# Mutating a minibinder against ScpB

ScpB is a subunit of the bacterial SMC-Scp complex, which helps organize chromosomes. The site considered here was a largely hydrophobic surface built from helices, a short exposed strand and nearby loops, with several charged side chains among them.

Target sequence: MIPEVKELKNSIECLLFVSGEPLSLKKIAQIIDTDIPVVESIIKQLQDEYQERGLMILNVAGGVQMCTNPQYACWIKKLSNSPNNDKLSFGALEALAVIAYNQPVTKAEIEFVRGVNSVAQIQKLLEKRLARVVGRKDVPGHPFLYGTTKEFLKCFGLSDISYLPPISSDKKVEIVG

Starting 72-residue minibinder: SEKKKELRKAFKKFRKNVRKALRKVQGEDDDDDDDDDEEFDLSLAPEVFQQMPPEDIIETMQKVRKLMKELQ

Co-folded model of the target and the binder:
Amino acid sequence: MIPEVKELKNSIECLLFVSGEPLSLKKIAQIIDTDIPVVESIIKQLQDEYQERGLMILNVAGGVQMCTNPQYACWIKKLSNSPNNDKLSFGALEALAVIAYNQPVTKAEIEFVRGVNSVAQIQKLLEKRLARVVGRKDVPGHPFLYGTTKEFLKCFGLSDISYLPPISSDKKVEIVG
Amino acid sequence: SEKKKELRKAFKKFRKNVRKALRKVQGEDDDDDDDDDEEFDLSLAPEVFQQMPPEDIIETMQKVRKLMKELQ
């Protein structure tokens, strides 16, 4: 490796480590005073060198960012002192599904269809910001109405709520009591 | 009573399908071990949701919607 290229490569690595945000190739080239194609070539070399390591260099948001390898996310969770915050009981998951497909819904409606008390499950969904209060129902008691959130969409990999399997309008569902 | 029984069956099937999909995503071992904690790892939610049959989710939620209309 030519010594000058090695120094540029080490410099770019340092910038990616300290940045905390994606850096464009143009910004990197400006900082280290070199051409964009040279930066791009060096970034590709770094990406290859990081293939099987604890860190990765990714192309994101029109730039380049150093990130942790998701394979080791379990250790990162322990370090952040956020144990099991990414866990949801199956009961809470059921409540979430009821909200997602039937929103806006009240606690009583959720409990009716689940057949069990759902206070703890709804509270957990609110804490994780997977559900939110969207209003109050115009009936005696004026109970809260619940709906989903942007965080719900992110968590399930949906671009918007329309990506849920549709249950409206295509069929007349015969309602028999 | 009969409607509650039907809903309980639908939610049992929902839980079973989620659990099955979760195990496929976590590994190829189709270990039907019910001793696992009844918790869902949200970091795997997109992959698990892709493994689930959408028909079962829709059927369950159609039954839910029907019964909620009867309350009105």

Every structure and binding outcome below came from computational prediction, not measurement. Each trial mutated the incumbent, meaning the best design up to that point.

## Trial 1

The binder changed from F to M at position 11, K to Y at position 66 and L to R at position 67. F11, in helix 1, had rested against target E94, V98, V113 and R114. In helix 3, K66 had no consistent partner and L67 grazed target F112.

Predicted binding was essentially unchanged, so the starting design stayed. M11 kept all those partners except R114, Y66 reached target I175, and R67 still grazed F112. Methionine appeared to be an adequate hydrophobic substitute, although the mutations could have offset one another.

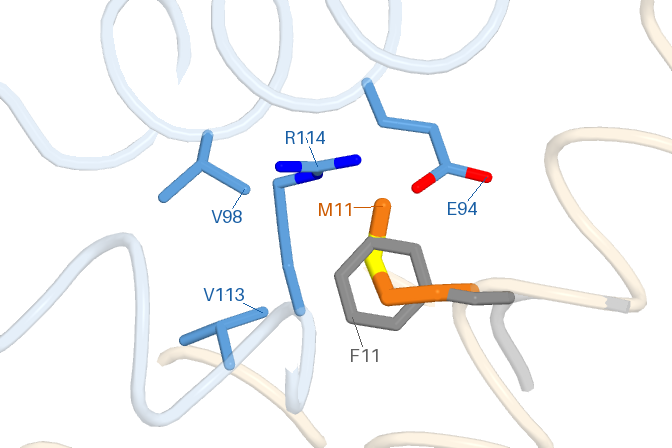
F to M at position 11 near target E94, V98, V113 and R114, with the old side chain gray, the new one orange and target residues blue. Here and below, any dashes link polar atoms that lie close in one sampled model; the text goes by what most predictions agree on, which may be fewer bonds.

## Trial 2

This trial combined L to F at position 7, E to W at position 38 and R to M at position 65. Binder L7 had touched target V113, and loop residue E38 had brushed F90. R65, in helix 3, had hydrogen-bonded to the backbone of target Y101 and leaned on I167.

The variant was far less likely to bind, by the model, and was dropped. It had no reliable pose. Methionine could not supply arginine's side-chain hydrogen bond, but that was only one possible cause.

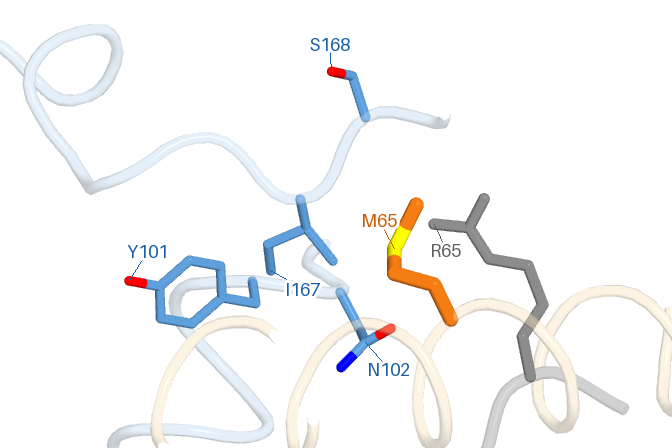
R to M at position 65, with target Y101, N102, I167 and S168.

## Trial 3

R to Y at position 65 alone replaced the arginine that engaged target Y101 and I167.

Predicted binding was weaker, and the arginine stayed. Y65 lay against target N102 and V173 instead, while binder M68 lost target E109. The new packing probably did not repay the missing hydrogen bond.

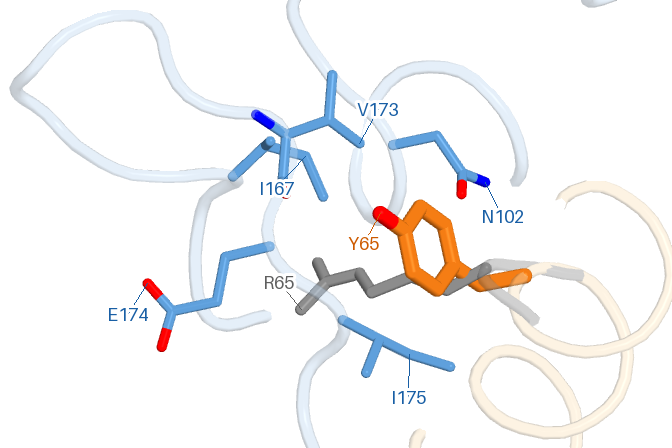
R to Y at position 65 near target N102, I167 and V173, with the old binder overlaid on the new pose.

## Trial 4

E to W at position 38 put a large aromatic at a loop position that had only skimmed target F90.

This gave a poorer predicted binder, which was set aside. W38 packed against F90 and formed a backbone hydrogen bond with it, but binder R19 and F40 both lost F90. The tryptophan may have displaced more useful contacts than it supplied.

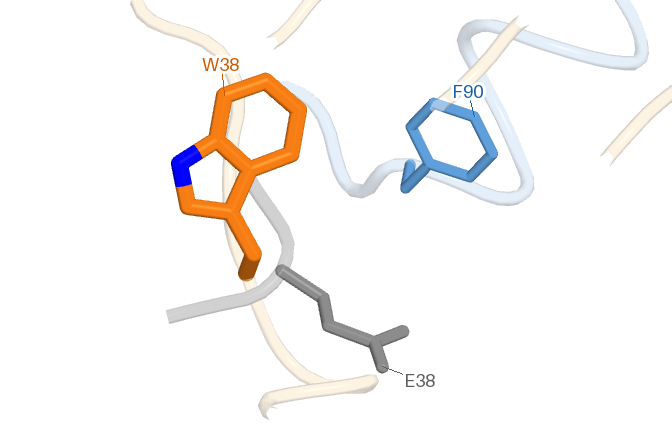
E to W at position 38, beside target F90.

## Trial 5

The mutation was F to L at position 40, in the binder's strand. F40 had paired its backbone with target L88 and touched F90 and L93.

The predicted effect was neutral, leaving the incumbent in place. L40 retained the pairing and L93 but lost F90, while contacts with target F112, S89 and P166 appeared elsewhere. The aromatic ring seemed dispensable when an aliphatic side chain replaced it.

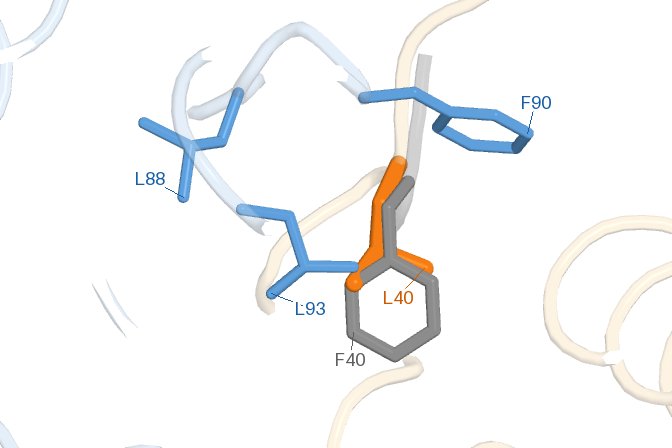
F to L at position 40, with target L88, F90 and L93.

## Trial 6

V to A at position 18 accompanied D to E at positions 36 and 37. V18, in helix 1, had contacted target F90 and L93, whereas neither loop aspartate had a lasting partner.

Predicted binding was much stronger, and all three mutations entered the incumbent. E36 formed a salt bridge with target R114 and backbone hydrogen bonds with F90 and G91, despite approaching the like-charged E94. E37 only brushed target S89 and Q121. A18 kept F90, which binder L22 now touched too. Glutamate's extra methylene plausibly helped anchor the loop, though no mutation was tested separately.

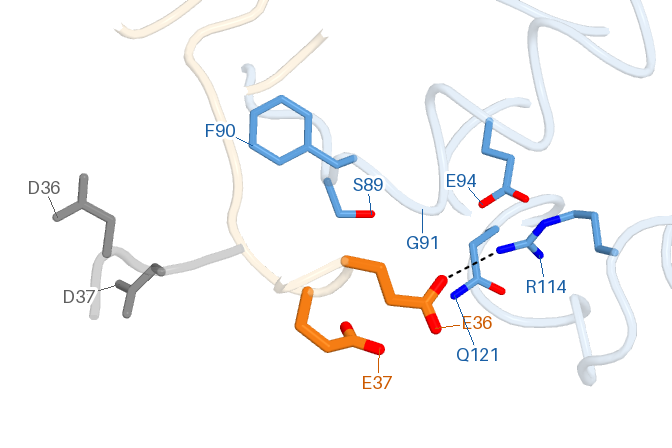
D to E at positions 36 and 37 near target S89, F90, G91, E94, R114 and Q121, with the old binder overlaid on the new pose.

## Trial 7

The mutations were F to Y at position 11, F to I at position 14 and L to V at position 42. F11 had occupied the patch around target V98, and F14 had covered L93, E94 and A97. L42, in helix 2, had shared a backbone hydrogen bond with target D86 and nestled against L88, L130 and C155.

Together they were predicted to destabilize the complex greatly and were discarded. No dependable pose emerged. An added hydroxyl and smaller, beta-branched side chains could each have disturbed hydrophobic packing.

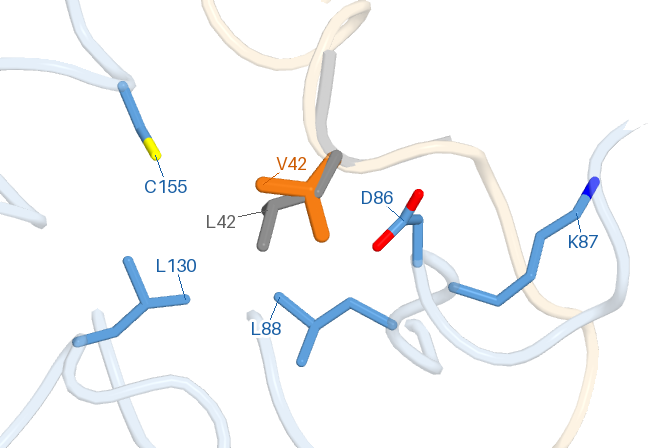
L to V at position 42, with target D86, K87, L88, L130 and C155.

## Trial 8

Helix 1 received L to F at position 7, F to Y at position 14 and R to A at position 15. L7 had met target V113, F14 had covered the patch around A97, and R15 had formed a salt bridge with target E94.

The predicted effect was strongly negative, so the incumbent stood. The model could not place the variant confidently. Losing the charge pair or crowding the helix face might have contributed.

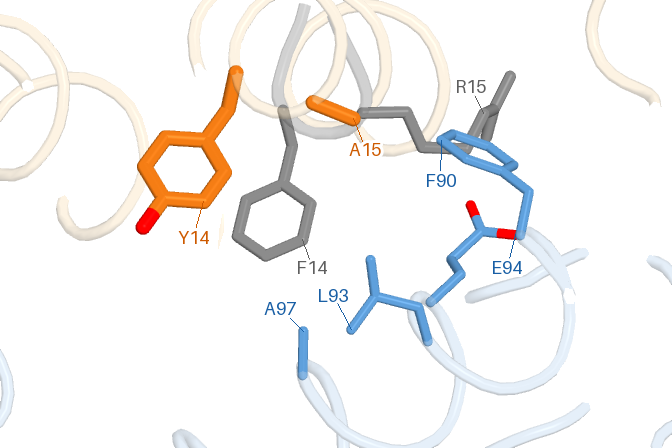
F to Y at position 14 and R to A at position 15, with target F90, L93, E94 and A97.

## Trial 9

L to F at position 7 was tried alone, replacing the leucine beside target V113.

By the model, this variant was less likely to bind, and leucine was retained. F7 made no persistent target contact, suggesting that the rigid ring fitted poorly where leucine had sat.

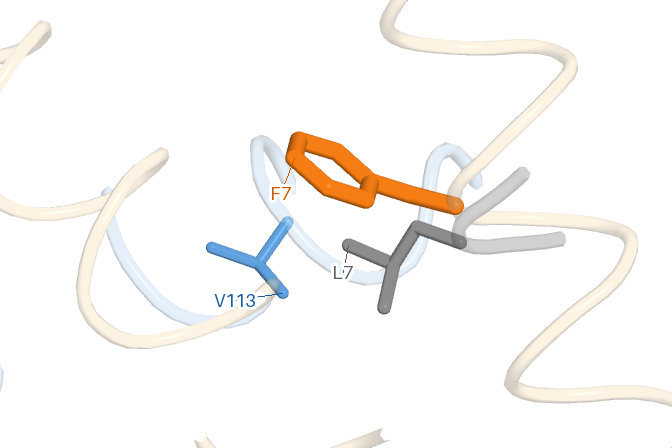
L to F at position 7, with target V113.

## Trial 10

V to A at position 64 shortened a helix 3 residue that had also contacted target V113.

The mutation was predicted to destabilize the complex and was not kept. A64 still touched V113, and binder R65 gained a hydrogen bond to target N102. However, binder L22 lost target F90, and E36 lost its backbone bonds to F90 and G91. The smaller side chain may have shifted how the binder sat.

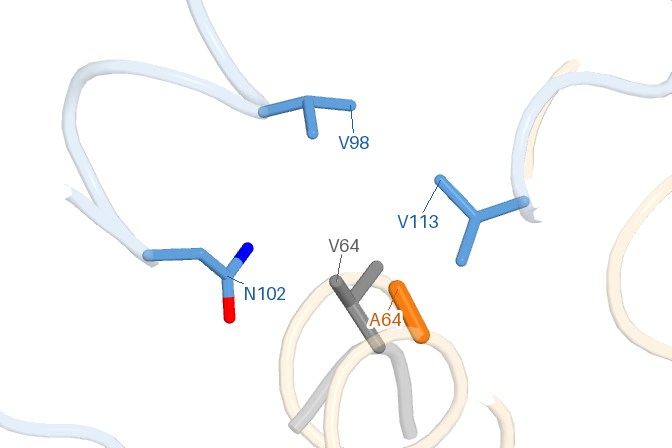
V to A at position 64, with target V98, N102 and V113.

## Trial 11

R replaced the ring lying against target E94, V98, V113 and R114, through the mutation F to R at position 11.

Predicted binding was far weaker, and F11 remained. No trustworthy pose was available, but a positive charge probably suited neither the target's valines nor R114, even with E94 nearby. The earlier tolerance of methionine agreed with that reading.

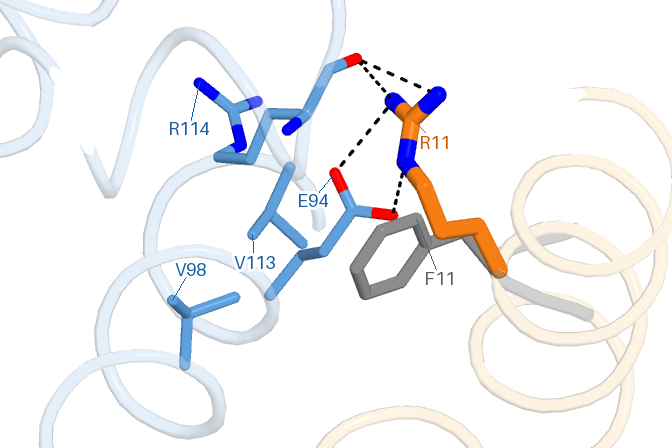
F to R at position 11, with target E94, V98, V113 and R114.

## Trial 12

This trial joined L to S at position 42, A to Q at position 45 and L to V at position 67. L42 had contacted target D86, L88, L130 and C155, A45 had faced F156, and L67 had touched F112 and V113.

The result was a much poorer predicted binder and was dropped. Its placement was uncertain. Putting polar side chains against hydrophobic surface was a plausible cost, but the individual effects were unresolved.

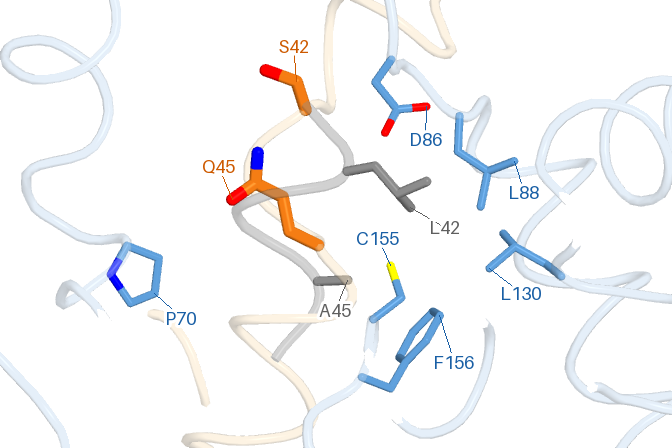
L to S at position 42 and A to Q at position 45 near target L88, L130, C155 and F156, with the variant overlaid on the earlier pose.

## Trial 13

F to L at position 40 returned with I to E at position 58 and M to R at position 61. F40 had engaged target L88, F90 and L93. In helix 3, I58 had touched target P165, and M61 had sat among A97, V98, Y101 and I167.

The model made binding far less likely, and the incumbent was unchanged. No convincing pose was found. Since leucine at 40 had been tolerated in the starting design, suspicion fell on the new charges facing nonpolar surface.

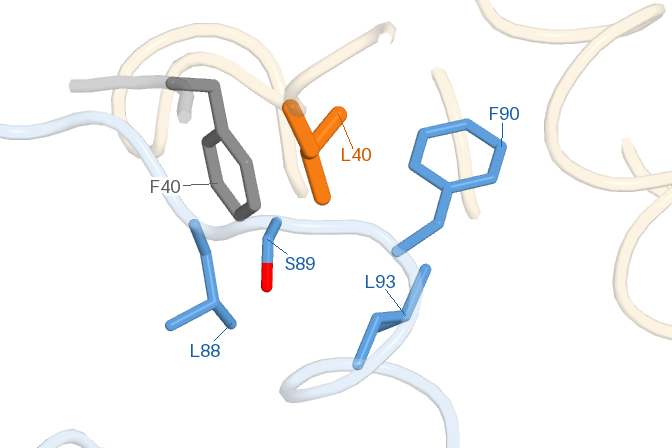
F to L at position 40, with target L88, S89, F90 and L93.

## Trial 14

V to L at position 64 enlarged the binder side chain next to target V113.

The predicted effect was large and negative, so valine stayed. There was no reliable complex to inspect. With alanine also unfavorable, this position seemed to need valine's particular size and shape.

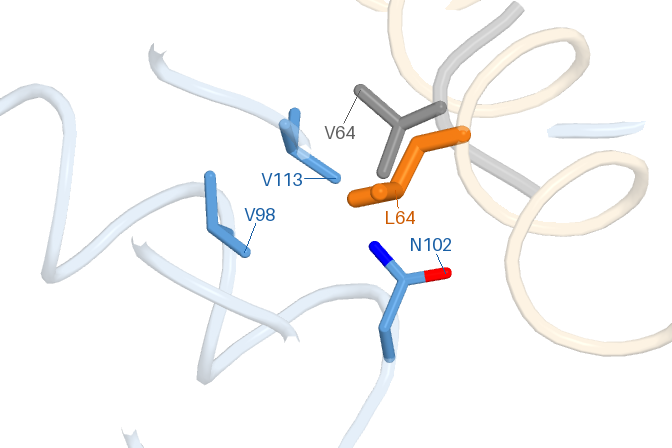
V to L at position 64, with target V98, N102 and V113.

## Trial 15

P to R at position 46 replaced a helix 2 proline that had rested on target F156.

Predicted binding was stronger, and this variant became the incumbent. R46 kept F156 and added target L58 and G157. It formed no salt bridge, so the benefit probably came from the long side chain's reach.

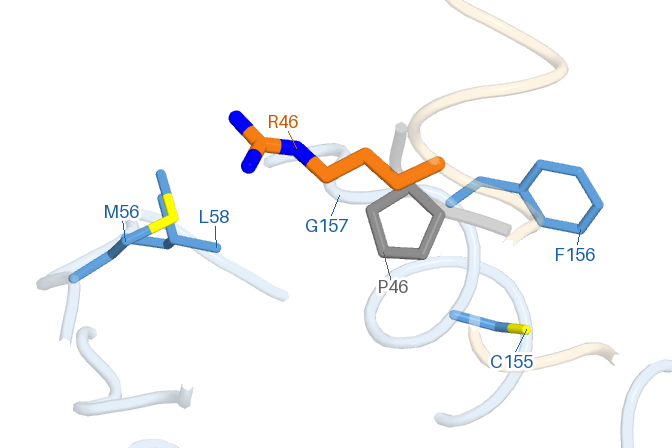
P to R at position 46, with target M56, L58, C155, F156 and G157.

## The resulting design and its lessons

The best design overall: SEKKKELRKAFKKFRKNARKALRKVQGEDDDDDDDEEEEFDLSLAREVFQQMPPEDIIETMQKVRKLMKELQ

It carried A18, E36, E37 and R46, and was a far better predicted binder than the start.

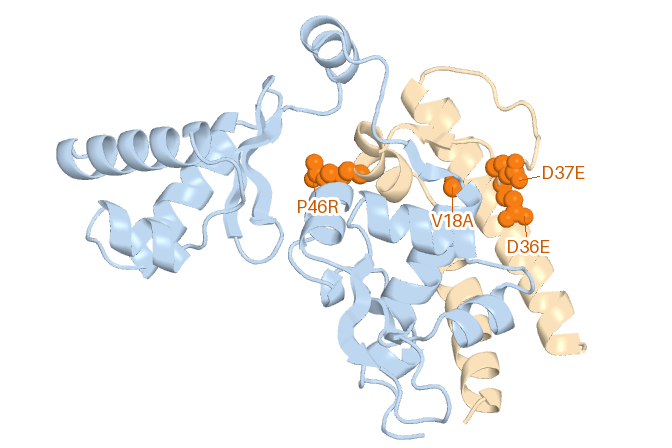
The final complex, with the target pale blue, the binder pale orange and side chains differing from the start as orange spheres.

The predictions favored a closely fitted hydrophobic face. Binder F11 and F14 covered the target helix around A97 and V98, while L7 and V64 met V113. F40 and L42 combined backbone bonds with nonpolar packing around target L88, and A45, I58 and M61 extended that face. Methionine at 11 and leucine at 40 appeared tolerable, while the evidence for positions 14, 42, 45, 58 and 61 came only from combined mutations.

Around that face, the model preferred arginine at 65 for the target's Y101 backbone, arginine at 46 reaching toward target L58, and the combination that placed binder E36 beside target R114. It disfavored positive charge at 11, phenylalanine at 7, tryptophan at 38, tyrosine at 65, and either shrinking or enlarging the valine at 64.